Designing a minibinder against the ribonuclease VapC

The starting design is an 82-residue minibinder that lays three strands and a helix against VapC, a ribonuclease from Micrococcales.

Target sequence: MTLVVDASAIAELLLGTQRGRRVAQAVSQEDLVAPQHLTVEVVSVLRGWYLGGHITDQEARQALQEFTLLGVRELPGVDLLDAVWDLRNNVSVYDAMYVALARELECRLLSLDARLIKAVPGTVIAP

Starting binder sequence: MSAAERAREAYEGLVRAGYQVIQIAVGDDAPPDEAELSILVRDSRGKLINFVFDIPVESEEERRAVIEERDRLREEARRANQ

The two are predicted to dock like this:
């Protein structure tokens, strides 16, 4: 089945945290999709962990290779702009793109962001 | 068989079965007598599959040996995927 994934879920998966292992189980046998900005967000999260001293350069490079192997299909959002705009008072534009994509594909968005899960219940699920 | 050898056997078994290993993780949040080994793979159809192996451990030294073996296997997988 199809599952939209965001950077919070993917980054923790790549780092092998407790929540990341729950993500790994949740993505098992799913076809992963995301908006085109997923890649930039994942790299940004890893950079933050590196600068904070939580991972080494080698660990970050390993995670980046693993990310490319996950095969997340990144889709353009130009046809989702009305749906994104409709969410402007609920979530950030970056998060709205994920939600709008999940609604367009009639599937769920897997996230570890508690605020996003609470903001859009039913569409956004935790692992 | 040692805990580290069980981790290597799990990895090698999946490789022999034709899976491409993408990511390997060990949890430190499992019960104190286990190491939870999680191996995310891609099958021949391109599907992601996550396998979980609960490896008995008798001590923190043995748990660290599993983690060290995971690091070696992760590097092996990285080289295999280049």
């Amino acid at each position: 089945m199809t599952l939209v994934v965001d950077a919070s879920a993917i980054a923790e998966l790549l780092l092998g945290t407790q929540r990341g292992r729950r993500v790994a189980q949740a993505v098992s046998q799913e076809d992963l999709v995301a908006p085109q900005h997923l890649t930039v967000e994942v790299v940004s999260v890893l950079r933050g962990w590196y600068l904070g001293g939580h991972i080494t350069d080698q660990e970050a490079r390993q995670a980046l290779q693993e990310f490319t192997l996950l095969g997340v299909r990144e889709l353009p959002g130009v046809d989702l702009l009305d749906a994104v705009w409709d969410l402007r008072n609920n979530v950030s534009v970056y998060d709205a793109m994920y939600v709008a994509l999940a609604r367009e594909l009639e599937c769920r968005l897997l996230s570890l962001d508690a605020r996003l899960i609470k903001a859009v219940p039913g569409t956004v699920i935790a692992p | 068989m040692s805990a580290a050898e069980r981790a290597r056997e799990a990895y090698e078994g999946l490789v022999r079965a034709g899976y491409q290993v993408i990511q390997i993780a060990v949890g430190d949040d499992a019960p104190p007598d286990e190491a939870e080994l999680s191996i995310l793979v891609r099958d021949s159809r391109g599907k992601l599959i996550n396998f979980v192996f609960d490896i008995p451990v008798e001590s923190e030294e043995e748990r660290r040996a599993v983690i060290e073996e995971r690091d070696r296997l992760r590097e092996e997988a990285r080289r295999a995927n280049q």

On the binder's first strand, I22 rests against the target's L69, Q23 hydrogen-bonds to the backbone of L13 and L14, and A25 lies against R21. On the second, L40 meets the target's L13 and R42 reaches the backbone of L69 and L70. The third strand pairs with the target's backbone at Q29, while R74 on the binder's second helix forms a salt bridge with the target's E66.

All structures and binding outcomes here are computed predictions, not measurements. Each design makes substitutions in the template, meaning the best design up to that point, and is compared with it.

1. If Q23N is the only difference from the template, does predicted binding stay the same? No, it increases. The shorter amide on the first strand gives up the hydrogen bond to the target's L13 backbone, keeps the one to L14 and adds one to E66. Asparagine may simply fit this polar spot better. N23 joins the template.

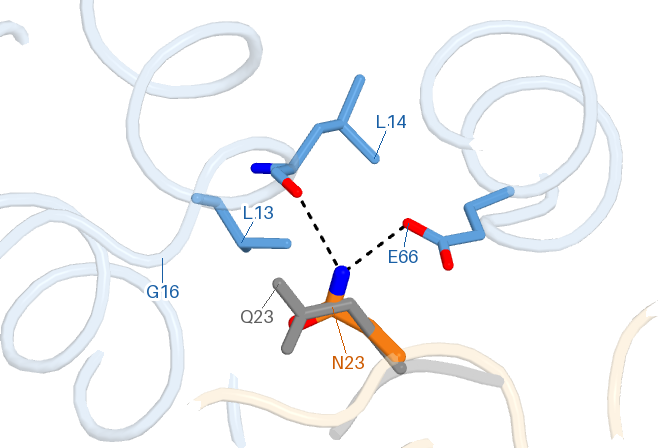
Q23N beside the target's L13, L14, G16 and E66, with the old side chain gray, the new one orange and target residues blue. In every panel, a dashed line is a polar contact in that particular model; the text goes by what most predictions agree on, which may be fewer bonds.

2. In plain terms, does R42V help or harm predicted binding? It harms it. Valine on the second strand loses arginine's hydrogen bonds to the target's L69 and L70 backbone and finds no lasting contact of its own. The binder's N23 also leaves E66, although new bonds form to the target's L13 and Q18. The contacts alone do not show which change matters.

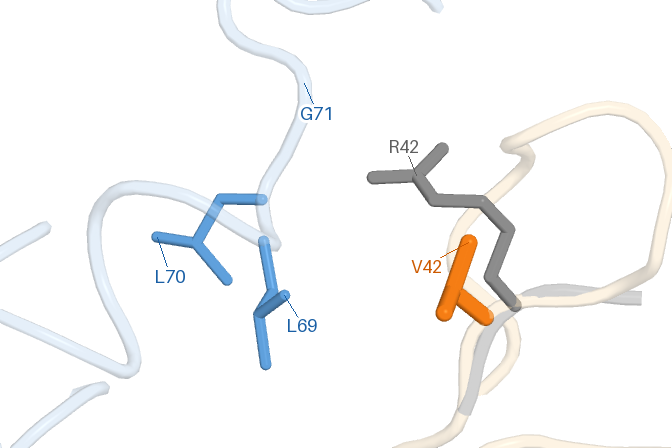
R42V near the target's L69, L70 and G71.

3. By the best estimate, does I22K strengthen, weaken or preserve binding? It weakens it greatly, by this estimate. Lysine still lies against the target's L69, but the binder's N23 loses its bond to the L14 backbone and R42 its bond to L69. A flexible, charged side chain is probably a poor cover for this leucine surface.

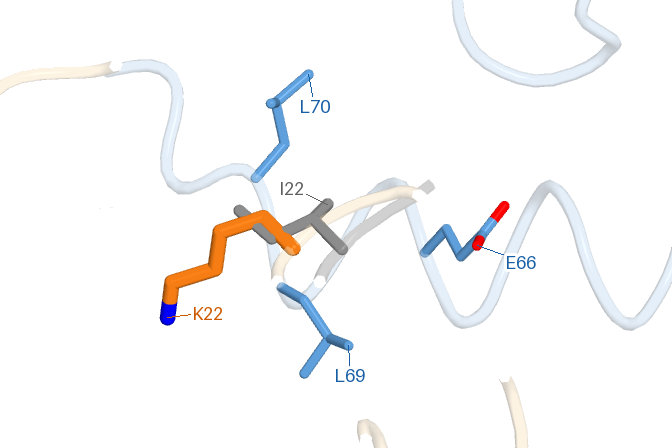
I22K with the target's E66, L69 and L70.

4. Is it true that R42A impairs recognition of the target? No, predicted recognition holds about steady. Like valine, alanine loses the bonds to the target's L69 and L70 backbone, while the binder's K47 settles against Q29 and L48 against L70. Those bonds therefore look dispensable, and valine's cost may come from its branched shape. The template keeps R42.

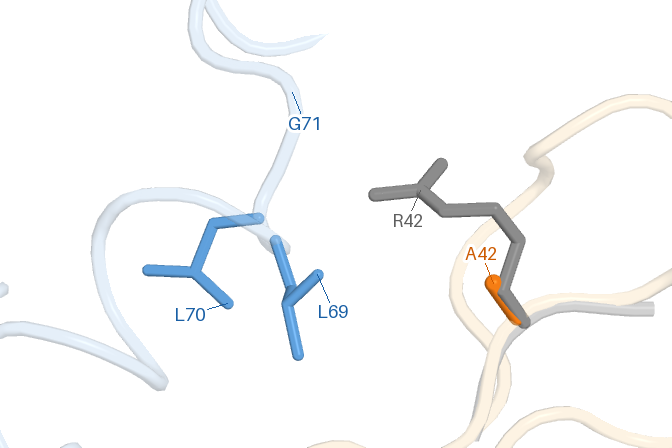
R42A near the target's L69, L70 and G71.

5. Is binding preserved, improved or reduced after I22M and R42Q together? It is predicted to be greatly reduced. Methionine still touches the target's L69 and glutamine retains the bonds to the L69 and L70 backbone, though the binder's N23 loses E66. The altered shape at position 22 is a plausible cause, but this design cannot separate the substitutions.

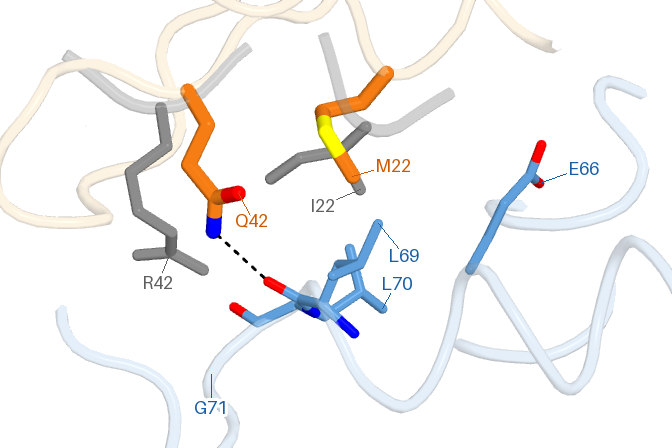
I22M and R42Q with the target's E66, L69, L70 and G71.

6. With A17E and E58A as the only differences, does predicted binding remain the same? No, it increases. Neither position, one in the binder's first helix and the other in a loop, makes lasting contact with the target before or after. The binder's E75 gains a hydrogen bond to the target's Q58, but the contacts do not really explain the gain or credit either substitution. Both enter the template.

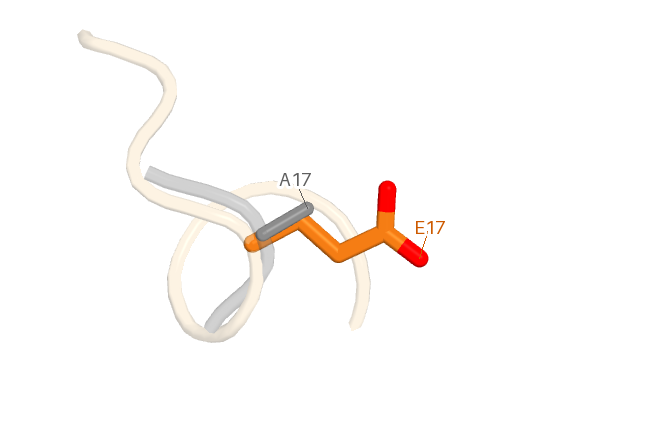
A17E, with no target residue close enough to be drawn.

7. Does N23Q help or harm the binder? The prediction is that it harms binding. Glutamine bonds to the target's L13 backbone instead of L14, and touches E66 without hydrogen-bonding to it. This agrees with the first design: in both backgrounds, the shorter amide is favored.

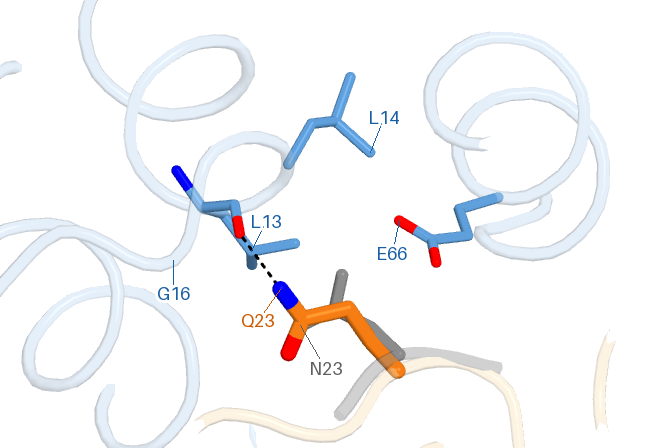
N23Q beside the target's L13, L14, G16 and E66.

8. What is the best estimate for R74L: stronger, weaker or unchanged binding? Much weaker, by this estimate. Arginine on the second helix bonds to the target's L14 backbone, leans on Q62 and pairs with E66, whereas leucine only grazes Q62 and E66. The binder's E75 also loses its bonds to the target's Q58 and Q62. Removing a positive charge beside the acidic E66 is the likely cost.

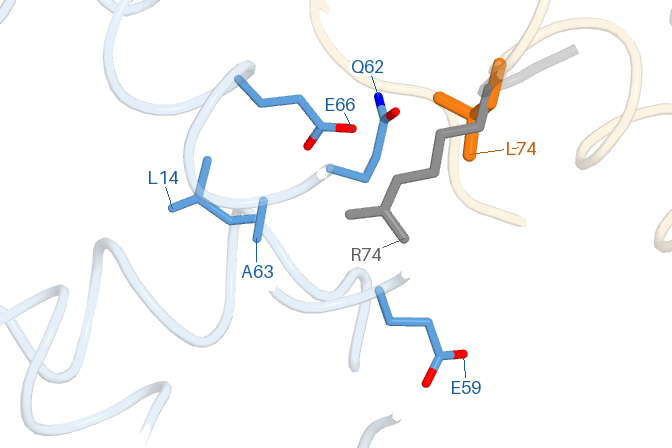
R74L among the target's L14, E59, Q62, A63 and E66.

9. Suppose we claim that N50F impairs recognition. Is that true? Yes, according to the prediction. On the third strand, phenylalanine keeps asparagine's contacts with the target's A24 and Q25 and the backbone bond to S28. Elsewhere, the binder's S38 loses touch with R21 and I22 with E66. The ring adds no new partner, and its bulk may disturb the fit nearby.

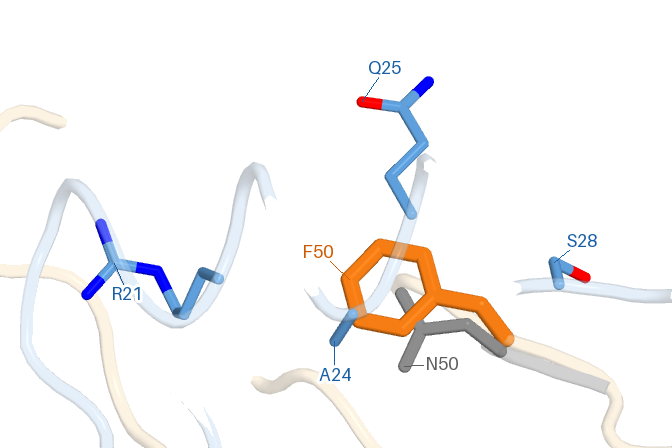
N50F against the target's R21, A24, Q25 and S28.

10. Do V26I and R42I together preserve, improve or reduce predicted binding? They reduce it sharply. Position 26 on the first strand only brushes the target either way, while I42 trades the bonds to the target's L69 and L70 backbone for a glancing touch on L69. Isoleucine branches close to the backbone as valine does, which fits the earlier result at position 42, but V26I may contribute too.

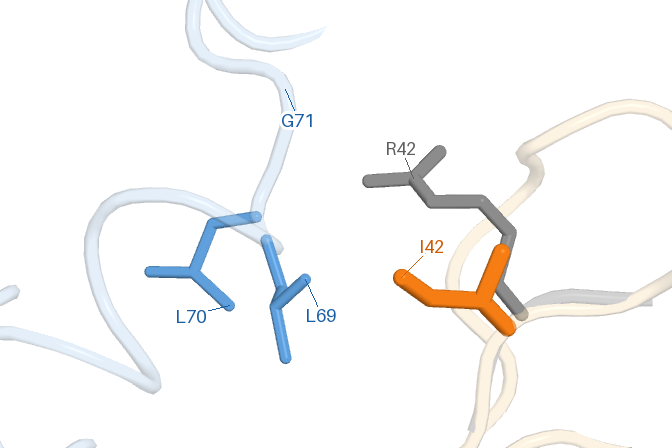
R42I near the target's L69, L70 and G71.

11. If only I22L and E36Q change, is binding expected to stay the same? No, it is expected to fall steeply. Leucine keeps contact with the target's L69 but loses E66. On the second strand, Q36 replaces a salt bridge to the target's R21 with a neutral hydrogen bond. Poorer packing, lost charge pairing or both could be responsible.

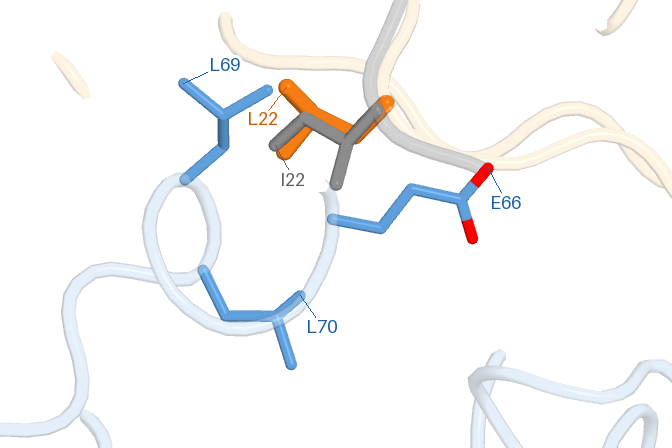
I22L with the target's E66, L69 and L70.

12. Put simply, does L40M help or harm? It harms predicted binding. Methionine keeps leucine's contact with the target's L13 and also reaches A24, but the binder's N50 loses contact with Q25 and R78 with Q65. Leucine's more compact shape may suit this hydrophobic spot better than a longer, flexible chain.

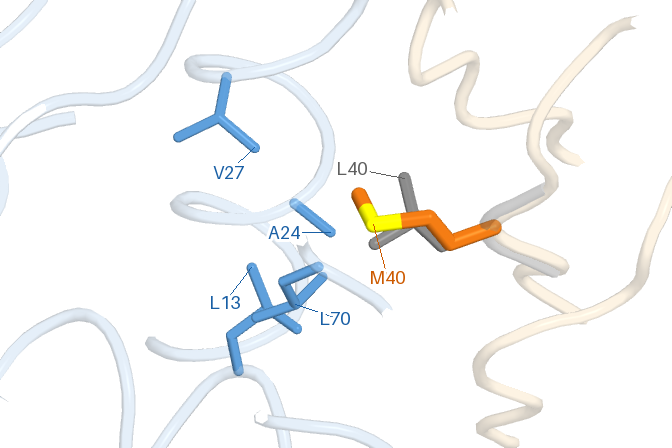
L40M among the target's L13, A24, V27 and L70.

13. Are R74L and R78Y together estimated to strengthen, weaken or preserve binding? They weaken it, by this estimate. L74 touches the target's Q62 but again lacks the E66 salt bridge and the L14 bond. One turn along the helix, tyrosine keeps arginine's contacts with Q62 and Q65. The loss is milder than with R74L alone, so Y78 appears to compensate in part.

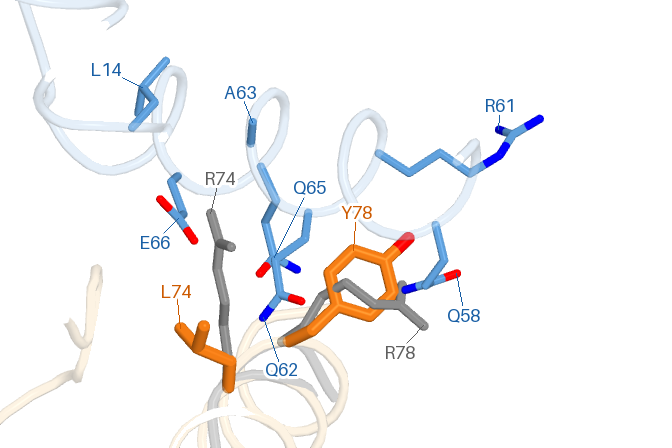
R74L and R78Y with the target's L14, Q58, R61, Q62, A63, Q65 and E66.

14. True or false: does R74K impair recognition? False, as predicted recognition stays about level. Lysine keeps the salt bridge to the target's E66, although the L14 bond goes, as do the bonds from the binder's E75 to Q58 and Q62. Set beside leucine, this suggests that the positive charge matters more than those hydrogen bonds. R74 stays in the template.

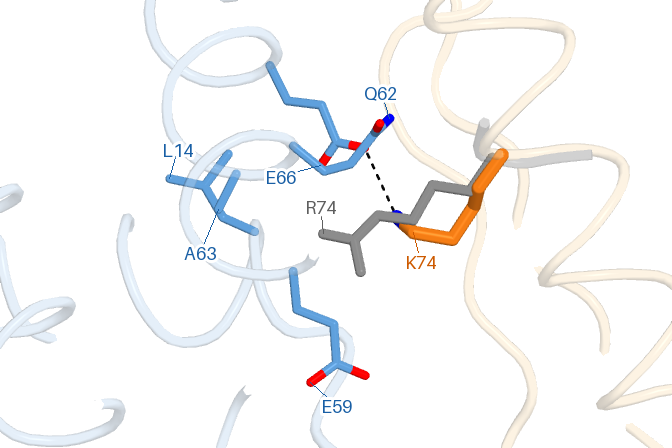
R74K among the target's L14, E59, Q62, A63 and E66.

15. Following A25F, is predicted binding preserved, improved or reduced? It is improved. Alanine on the first strand touches only the target's G16 and R21, while the ring spreads over G20 and A24 as well. Glycines and alanine leave room on a protein's surface, and phenylalanine probably fills it. The binder's I22 now reaches L70 and Q20 reaches L69, while N23 exchanges E66 for the L13 backbone. F25 joins the template.

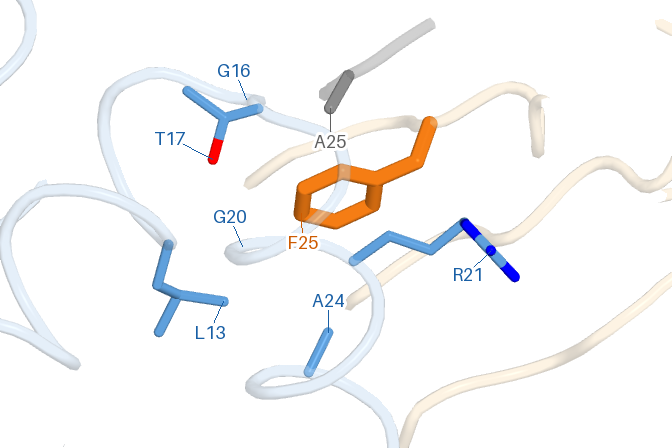
A25F over the target's L13, G16, T17, G20, R21 and A24.

16. If R42K is the sole change, does predicted binding remain the same? Yes, roughly. Lysine keeps the hydrogen bond to the target's L69 backbone and also rests against that residue, while the binder's I22 loses contact with L70. One long, basic side chain seems to stand in for another, and the template is unchanged.

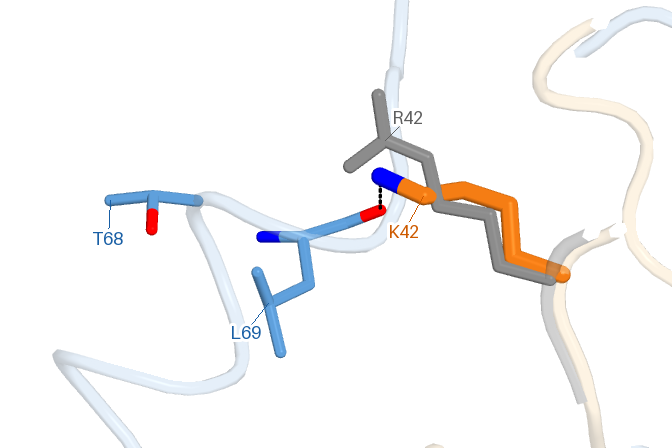
R42K beside the target's T68 and L69.

17. Does I22V help or harm predicted binding? Neither, really. Valine stays against the target's L69 but no longer reaches L70. It shares isoleucine's hydrophobic, beta-branched character, well suited to a strand, which may be what this position needs. The template retains I22.

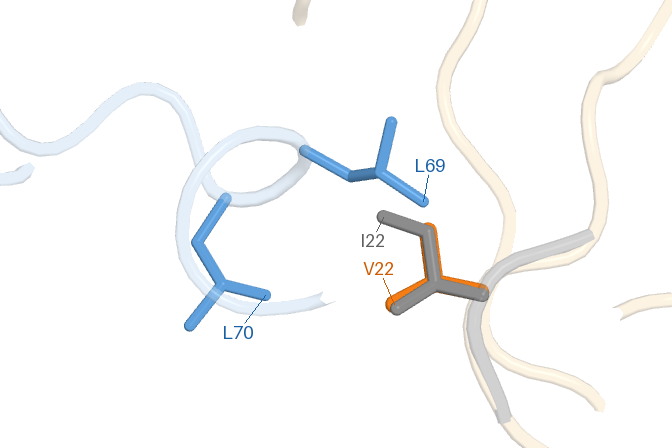
I22V with the target's L69 and L70.

18. At a best estimate, do F25Y and N50L strengthen, weaken or preserve binding? They roughly preserve it, by this estimate. Tyrosine covers the same patch as phenylalanine and adds a bond to the target's L13 backbone, and leucine keeps asparagine's contacts with A24, Q25 and S28. The binder's I22 loses L70, and R42 its bond to L69. Both substitutions may be harmless, or their effects may cancel. Neither is carried forward.

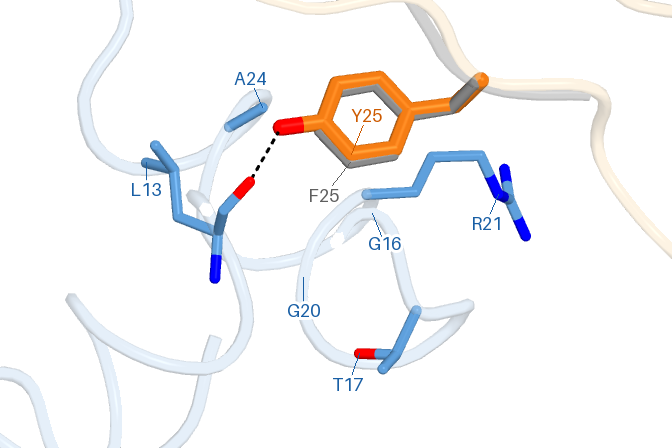
F25Y over the target's L13, G16, T17, G20, R21 and A24.

19. Is it fair to say that L40R impairs recognition? Yes, the prediction shows a severe impairment. Arginine gains a bond to the target's L13 backbone and a salt bridge to E66, but loses A24, and the binder settles in a different position. Its Q20, I22 and N23 lose their contacts with L69, L70 and the L13 backbone, respectively. A long, charged side chain probably cannot fit this hydrophobic spot without disrupting its surroundings.

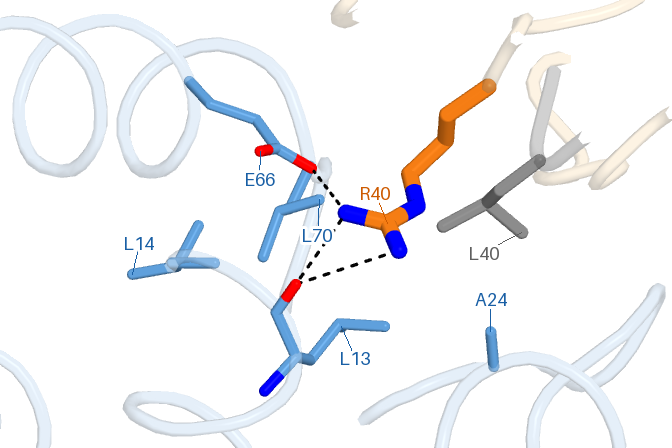
L40R among the target's L13, L14, A24, E66 and L70.

The best design overall is the fifteenth, carrying A17E, Q23N, A25F and E58A. Its predicted binding is far better than that of the starting design, and its interface is modelled with confidence.

Final binder sequence: MSAAERAREAYEGLVREGYQVINIFVGDDAPPDEAELSILVRDSRGKLINFVFDIPVASEEERRAVIEERDRLREEARRANQ

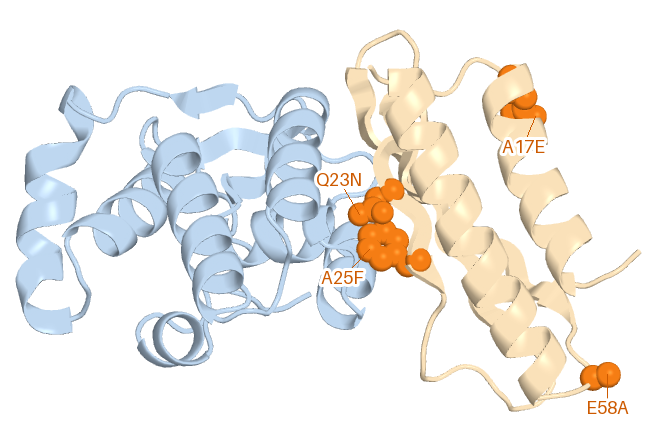
The final complex, with the target pale blue, the binder pale orange and the side chains that differ from the start as orange spheres.

So what does VapC want from a binder? The predictions favor closely fitted hydrophobic side chains on the strands: isoleucine or valine at binder position 22 against the target's L69, leucine at 40 against L13 and A24, and an aromatic ring at 25 across G16, G20, R21 and A24. At 23 they prefer asparagine to glutamine for bonding to the backbone around the target's L14.

They also favor a positive charge facing the target's E66 from the binder's second helix. Arginine or lysine at 74 serves in the designs that test it, although R78 makes that salt bridge in the final model. The binder's D29 and E36 pair with the target's R21, and K47 and L48 hold the loop at Q29, though none of these is varied alone.

Binder position 42 is more forgiving, accepting arginine, lysine or alanine, but designs with valine or isoleucine there fare worse. The predictions also argue against a positive charge at 22 or 40, methionine at 40, phenylalanine at 50 and leucine at 74.